The starting design was a nanobody with no dependable placement on its target, a tetracycline repressor-like C-terminal domain-containing protein from Acinetobacter, of which the sequence below may be a single domain.

Target sequence: MEINLTQFEGTSDEIAEQIFKTIIYPMLQQMNQQDTESAKIFAFSIMWLGMGQYAQFFPTDNAKKSINLTVEKLIEKLKQQRSEFKV

Starting nanobody: QVQLVESGGGVVQPGRSLRLSCAASGSISSIDVMGWYRQAPGKQRELVASIHTVSGTTNYADSVKGRFTISRDNSKNTMYLQMNSLKPEDTAVYYCYAKDFSVLPYDDGEPYIYWGQGTQVTVSS

Predicted complex (target, then binder):
Amino acid sequence: MEINLTQFEGTSDEIAEQIFKTIIYPMLQQMNQQDTESAKIFAFSIMWLGMGQYAQFFPTDNAKKSINLTVEKLIEKLKQQRSEFKV
Amino acid sequence: QVQLVESGGGVVQPGRSLRLSCAASGSISSIDVMGWYRQAPGKQRELVASIHTVSGTTNYADSVKGRFTISRDNSKNTMYLQMNSLKPEDTAVYYCYAKDFSVLPYDDGEPYIYWGQGTQVTVSS
């Protein structure tokens, strides 16, 4: 099946958001309604496959560094969100 | 809260160069993408260039590839757009922008976007 990127408009990050919002996230919600463990496995699998493809563009040490920094930023944002509601 | 302040715009002759600067302040560690949009009179705002803060990967509009270069100076929290070989078609208001991708839930739909107030670039003889 050939994917036509022109049906999604914007920068590459905007296209990724649109695909996630319209396809991936609804599938996660449907799986979670049926079986939360299946939803967790799906979410992890999407994350792993995405990280693997991203890493292919860089030397291994650079990919590791970039991925680690991204994880640190994600966790910090999550802590701020949770801390704001609990404080 | 992120504040963006542009500078470096002006009036130049075709073929000349300009360097735009965008100084960022506030909660800048949360910013995932920075870049430049431009808007010419009577036209829609269009992406010129962007840079992802973690990977350093850059993206350019086809109309500026090979002529414009985006870069960052992390020590000064400043982003630059070097604009070479300017053409009359490059005449526009240039806006610095920054995106903060939301963590949760994604069904909110949109990243937080911060805009500068714009700087005019005019290329004419």

All structures were computed, so every effect on binding is a prediction, not a measurement. Residues are numbered sequentially along each chain, without an antibody numbering scheme. Every swap was made in the binder, and each variant was compared with the reference, the best design up to that point.

## Variant 1: position 32

D32->K, a charge reversal in CDR1, left predicted binding about the same. Neither version settled into a reliable pose, so no contact could be assigned to either charge. The starting design remained the reference.

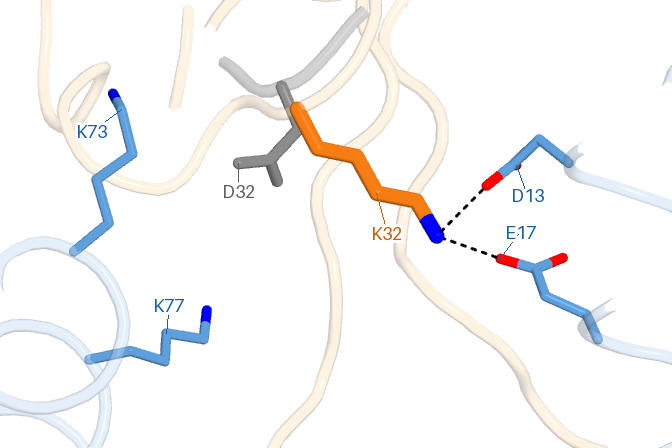
D32->K is shown with target D13, E17, K73 and K77, with the old side chain in gray, the new one in orange and target residues in blue. Here and below, any dashes link polar atoms that lie close in one sampled model; the description keeps to bonds found in a majority of the models.

## Variant 2: positions 30 and 107

S30->D in CDR1 and D107->V in CDR3 together scored below the reference. One loop gained an acid and the other lost one, but the placement stayed uncertain and offered no explanation. Both swaps were dropped.

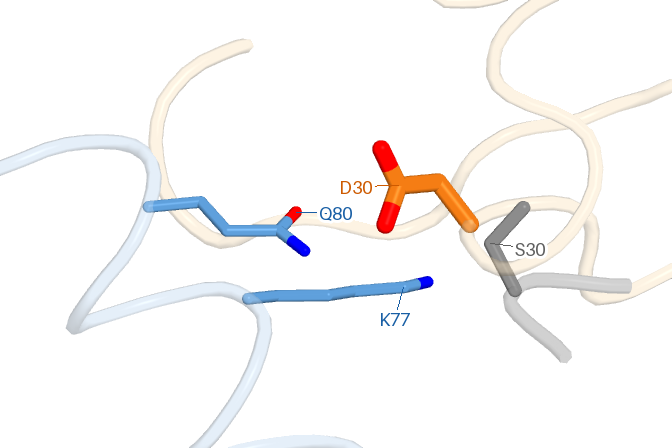
S30->D is shown with target K77 and Q80.

## Variant 3: positions 29 and 55

With S29->W in CDR1 and S55->D in CDR2, predicted binding was stronger. A defined pose emerged. Binder W29 lay against target E76, K77 and Q80, and its backbone hydrogen-bonded to target K73. Binder D55 hydrogen-bonded to target Y54 and rested against that ring and target F58.

A broad indole can cover the aliphatic stems of long polar residues, while a carboxylate suits a tyrosine hydroxyl. Either or both may have steadied the pose. This variant became the reference.

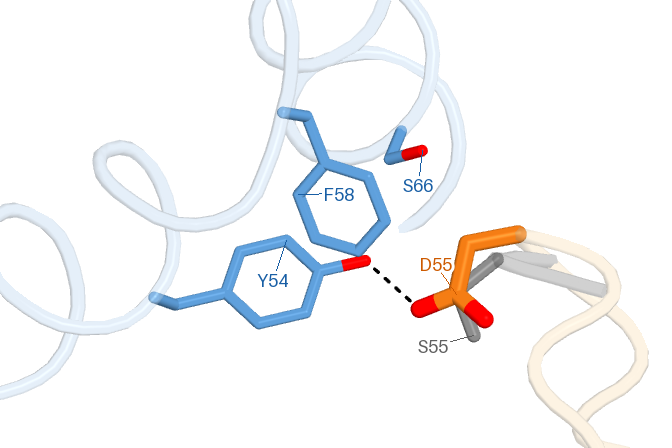
S55->D is shown with target Y54, F58 and S66.

## Variant 4: positions 32, 100 and 106

D32->S in CDR1, with D100->N and Y106->I in CDR3, scored far below the reference. The pose became unreliable. Binder D100 had formed a salt bridge with target K77, Y106 had leaned on target K21 and Y25, and D32 had grazed target K73. Removing acids near lysines may have been costly, as may losing the ring, but the effects could not be separated. None was kept.

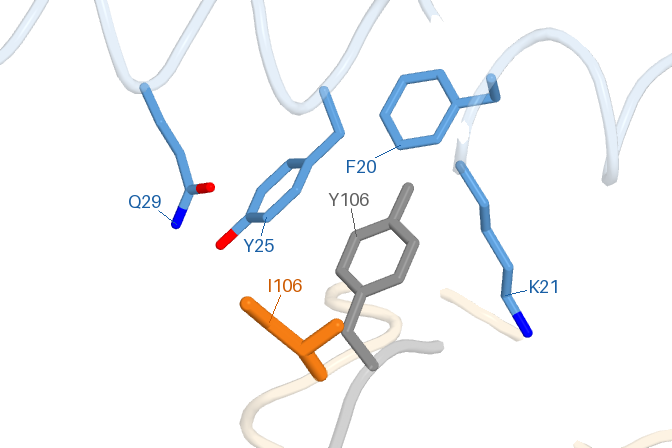
Y106->I is shown with target F20, K21, Y25 and Q29.

## Variant 5: positions 29, 52 and 55

W29->D in CDR1, combined with H52->M and D55->M in CDR2, was predicted to be harmful. No clear pose survived. Aspartate could not supply the indole's broad surface against target E76, K77 and Q80, and methionine was a poor substitute for the hydrogen bond from binder D55 to target Y54. Binder H52 had only brushed that tyrosine, making it a less likely cause. The reference stood.

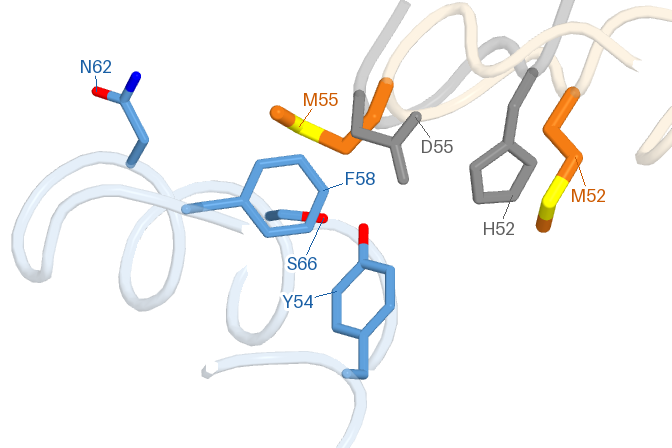
D55->M and H52->M are shown with target Y54, F58, N62 and S66.

## Variant 6: positions 30 and 106

Predicted binding was much weaker with S30->K in CDR1 and Y106->M in CDR3. The binder again lacked a settled position. Its S30 had sat at the edge of target K73 and K77, where another lysine might be repelled, and its Y106 had covered target K21 and Y25. Either change could have contributed, and both were discarded.

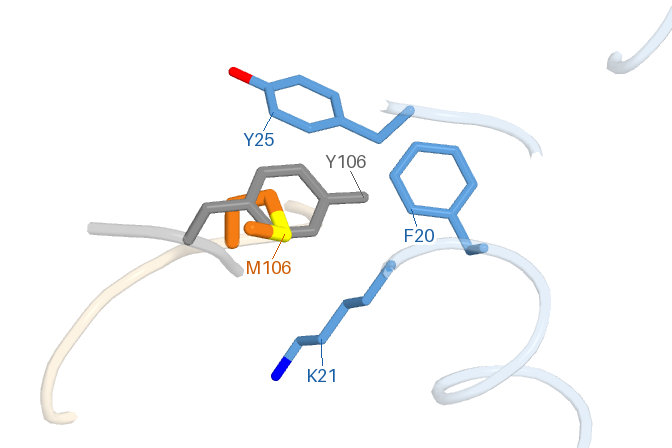
Y106->M is shown with target F20, K21 and Y25.

## Variant 7: position 33

V33->I in CDR1 was predicted to be helpful. Valine had scarcely reached target D13, whereas isoleucine made firm contact with it. The extra carbon probably closed a small gap while preserving the branched shape. This single swap was carried into the new reference.

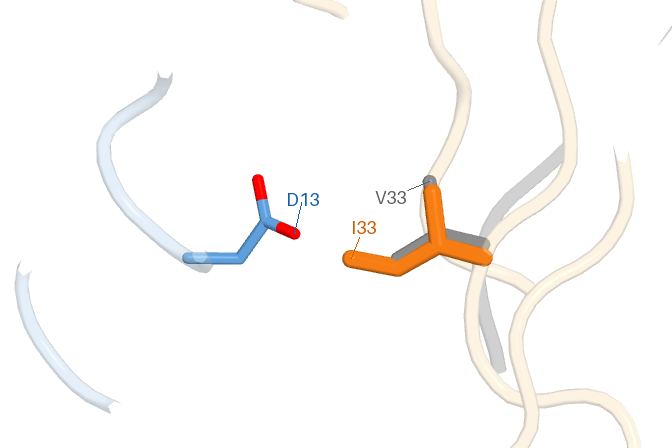
V33->I is shown with target D13.

## Variant 8: positions 53, 54 and 107

The combination of T53->Q and V54->Y in CDR2 with D107->N in CDR3 scored far below the reference. The pose was no longer dependable. Binder T53 had hydrogen-bonded to target K73 and binder V54 had nestled against target L69, while D107 had only skimmed target Q29. Larger side chains may have crowded the close fit of CDR2, although neither was tested alone. The variant was set aside.

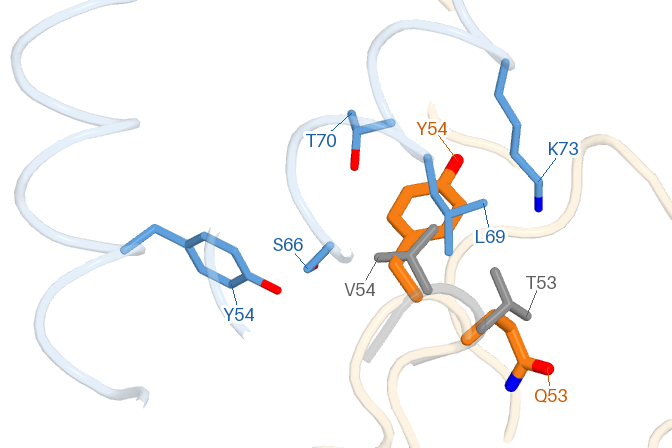
V54->Y and T53->Q are shown with target Y54, S66, L69, T70 and K73.

## Variant 9: positions 29 and 107

W29->S in CDR1 plus D107->E in CDR3 made predicted binding much weaker. The placement became uncertain. Serine removed the ring that had covered target E76, K77 and Q80, while glutamate kept the charge at a position with only a faint contact to target Q29. The lost ring seemed the likelier cause, but the pair did not isolate it. The reference was unchanged.

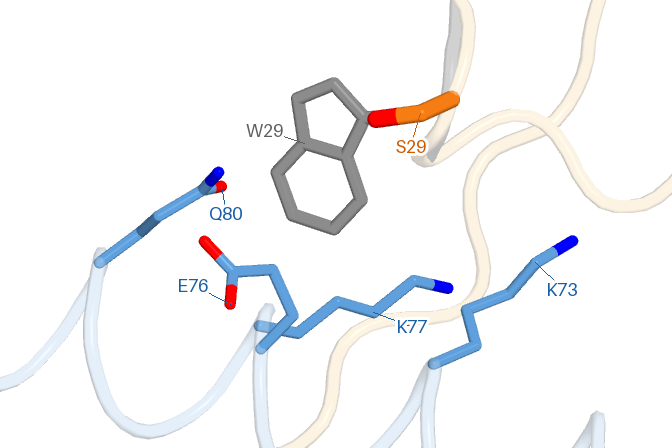
W29->S is shown with target K73, E76, K77 and Q80.

## Variant 10: positions 31, 32 and 101

I31->W and D32->Q in CDR1, with F101->Y in CDR3, were together predicted to be harmless, with no clear gain. Binder W31 kept the backbone hydrogen bond to target K73. Q32 gave up the salt bridges that D32 now made with target K73 and K77. Y101 stayed against target D13 and E17 and hydrogen-bonded to D13, but lost the backbone bond to K77.

Elsewhere, binder K99 switched its salt bridge from target E17 to E14, the V103 backbone bonded to target Q81, and L47 left target T11. Gains and losses may have cancelled. The reference was retained.

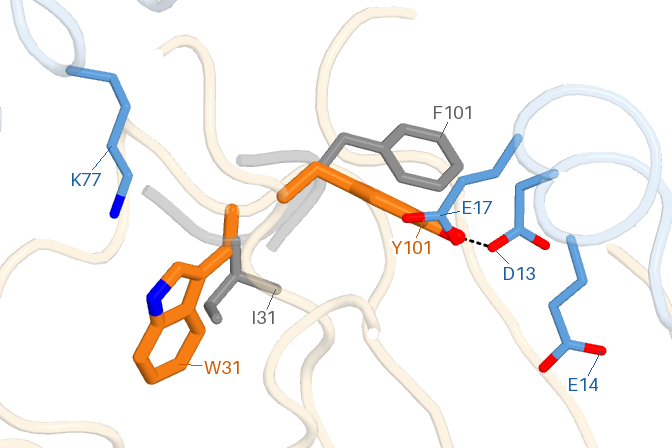
F101->Y and I31->W are shown with target D13, E14, E17 and K77.

## Variant 11: positions 29 and 101

Pairing W29->S in CDR1 with F101->Y in CDR3 was predicted to be harmful. Binder S29 merely grazed target K73, giving up the indole's contacts. Y101 hydrogen-bonded to target E17 but lost target D13 and the backbone bond to K77. Binder D55 also stopped resting on target Y54, and Y106 left target K21. New contacts from binder V54 to target S66 and from S102 to target K77 apparently did not compensate. Neither swap was adopted.

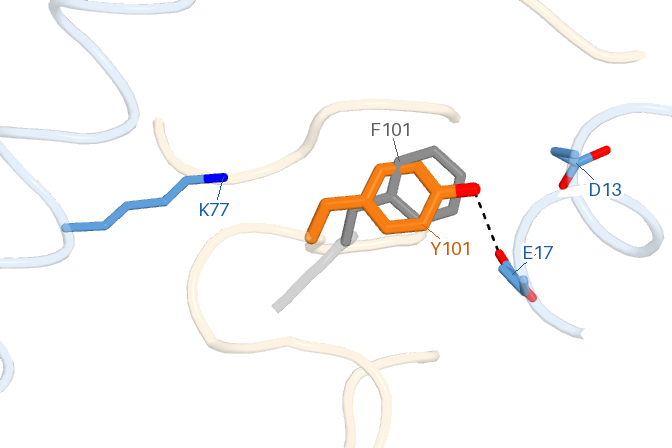
F101->Y is shown with target D13, E17 and K77.

## Variant 12: positions 54 and 102

V54->I in CDR2 and S102->P in CDR3 scored above the reference. Binder I54 kept the contact with target L69 and extended to target S66, suggesting that a modest increase in nonpolar bulk suited this spot. P102 had no lasting contact, where serine had brushed target Q81, though proline may have stiffened the loop. Binder Y106 no longer lay on target K21. Both swaps entered the new reference, with their separate contributions unresolved.

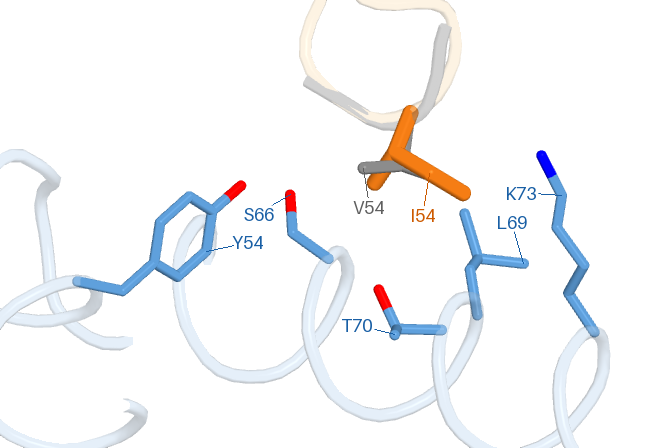
V54->I is shown with target Y54, S66, L69, T70 and K73.

## Variant 13: position 29

W29->S alone, in CDR1, weakened predicted binding. Tryptophan had pressed against target E76 and K77, whereas serine only skimmed K73 and E76. In CDR3, binder Y106 gained target F20 and P105 lost target Y25. This isolated swap supported the inference that a large surface at position 29 helped hold the binder against the helix. W29 stayed.

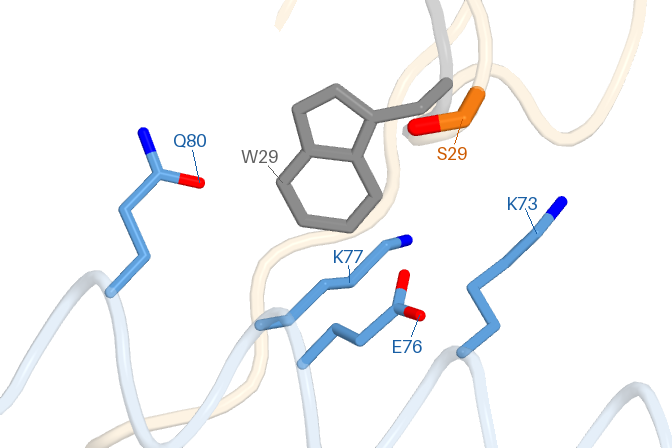
W29->S is shown with target K73, E76, K77 and Q80.

## Variant 14: positions 30 and 109

With S30->Y in CDR1 and G109->A in CDR3, the variant scored below the reference. Binder Y30 kept the backbone bond to target K77 and covered target E76, K77 and Q80, but W29 left E76 and K77 for K73. The rings appeared to compete for the same patch. A109 lost glycine's faint contact with target K21, while binder I54 gained target K73 and Y106 gained target F20. The pair was dropped.

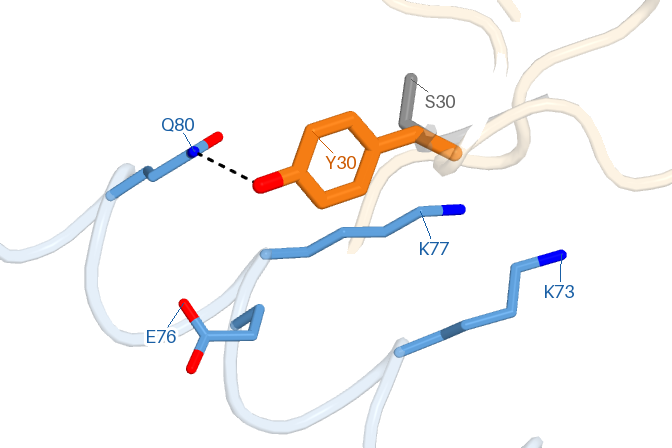
S30->Y is shown with target K73, E76, K77 and Q80.

## Variant 15: positions 106, 109 and 112

Y106->T, G109->N and Y112->I, all in CDR3, strengthened predicted binding. Binder Y106 had by then only grazed target E17, whereas T106 sat against target Y25. N109 gave up a marginal contact with target K21, and position 112 had no persistent contact before or after. Binder L104 replaced P105 on target Y25, K99 gained a salt bridge to target E14, and I54 reached target T70.

The loop may have reseated more favorably. The earlier isoleucine and methionine at 106 came with other swaps, and when the tyrosine was better engaged, so no simple size rule followed. This variant became the reference.

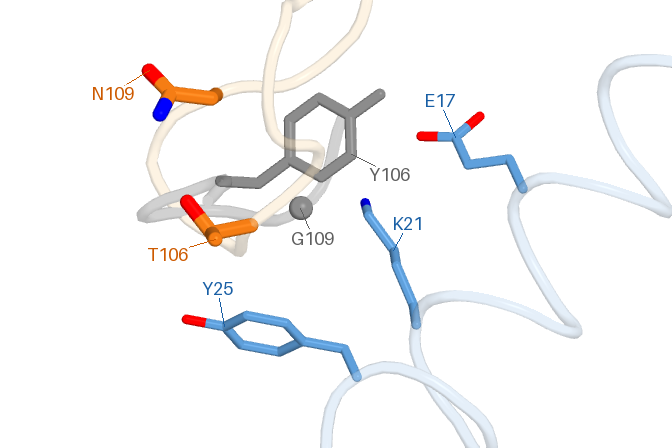
Y106->T and G109->N are shown with target E17, K21 and Y25.

## Variant 16: positions 29 and 104

Predicted binding was weaker with W29->S in CDR1 and L104->Y in CDR3. Binder Y104 met target F20 and Y25 just as leucine had. S29 lost target E76, K77 and Q80 and only brushed K73, so the missing indole was the more plausible cause. Neither swap was retained.

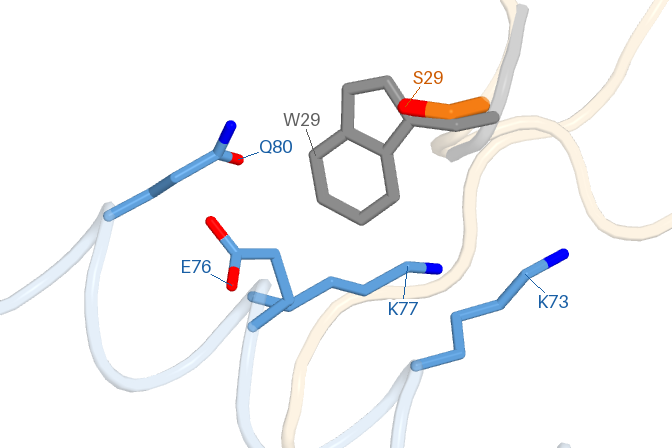
W29->S is shown with target K73, E76, K77 and Q80.

## Variant 17: positions 53, 104 and 105

T53->R in CDR2, with L104->T and P105->L in CDR3, was predicted to be harmful. Binder R53 lost the hydrogen bond to target K73, perhaps hindered by its length and like charge. The shorter, more polar T104 no longer reached target F20 and Y25, while L105 preserved proline's contacts with target E17 and F20.

Binder K99 moved from target E14 to E17, F101 shifted from target D13 to E17, and L47 met target T11. Binder E110 moved clear of the like-charged target E17, but any relief was apparently insufficient. The reference stood.

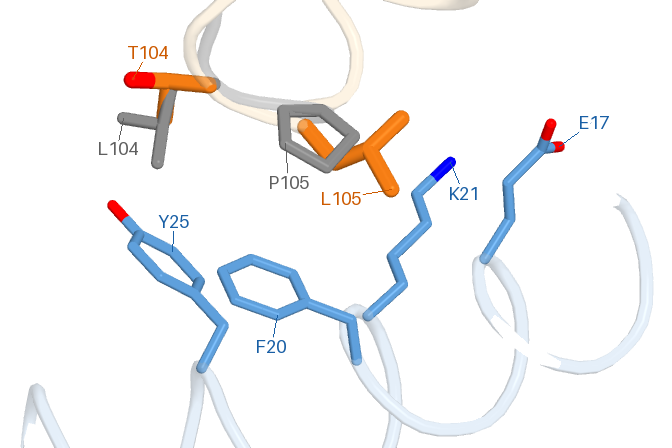
P105->L and L104->T are shown with target E17, F20, K21 and Y25.

## The best design and what the target favors

Variant 15 was the best overall, carrying S29->W, V33->I, V54->I, S55->D, S102->P, Y106->T, G109->N and Y112->I. It scored far above the start, and its modeled interface was moderately confident.

Final nanobody: QVQLVESGGGVVQPGRSLRLSCAASGSIWSIDIMGWYRQAPGKQRELVASIHTIDGTTNYADSVKGRFTISRDNSKNTMYLQMNSLKPEDTAVYYCYAKDFPVLPTDDNEPIIYWGQGTQVTVSS

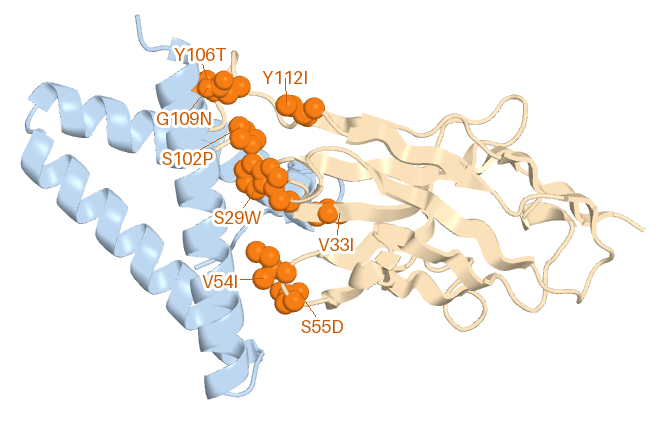
The whole final complex is shown with the target in pale blue, the binder in pale orange and side chains that differ from the start as orange spheres.

The predictions favored close packing on a largely helical surface. Single swaps gave the clearest support to tryptophan at binder position 29, over target E76, K77 and Q80, and isoleucine at 33, against target D13.

Target K73 and K77 were hubs for polar contacts. K73 bonded to binder T53 and the I31 backbone, and K77 to the S30 and F101 backbones. Binder D32 formed salt bridges with both lysines and D100 with K77, although D32 proved replaceable in one combination. Binder K99 complemented the acidic target D13 and E14.

In CDR2, the models favored a medium-sized nonpolar residue at 54, against target S66, L69, T70 and K73, and aspartate at 55, beside target Y54 and F58. In CDR3, they favored nonpolar surface from V103 on target L74, K77 and L78, and from L104, P105 and T106 across the target's F20 and Y25 patch. Binder F101 and P111 added packing on target D13 and E17, respectively. E110 paired with target K21 but remained close to the like charge of E17.

The best-supported change to avoid was shrinking binder W29. On weaker evidence from combined swaps, the predictions also disfavored charged or bulky residues at 30, long side chains at 53, an aromatic ring at 54, removal of the acids at 55 and 100, and a small polar residue at 104.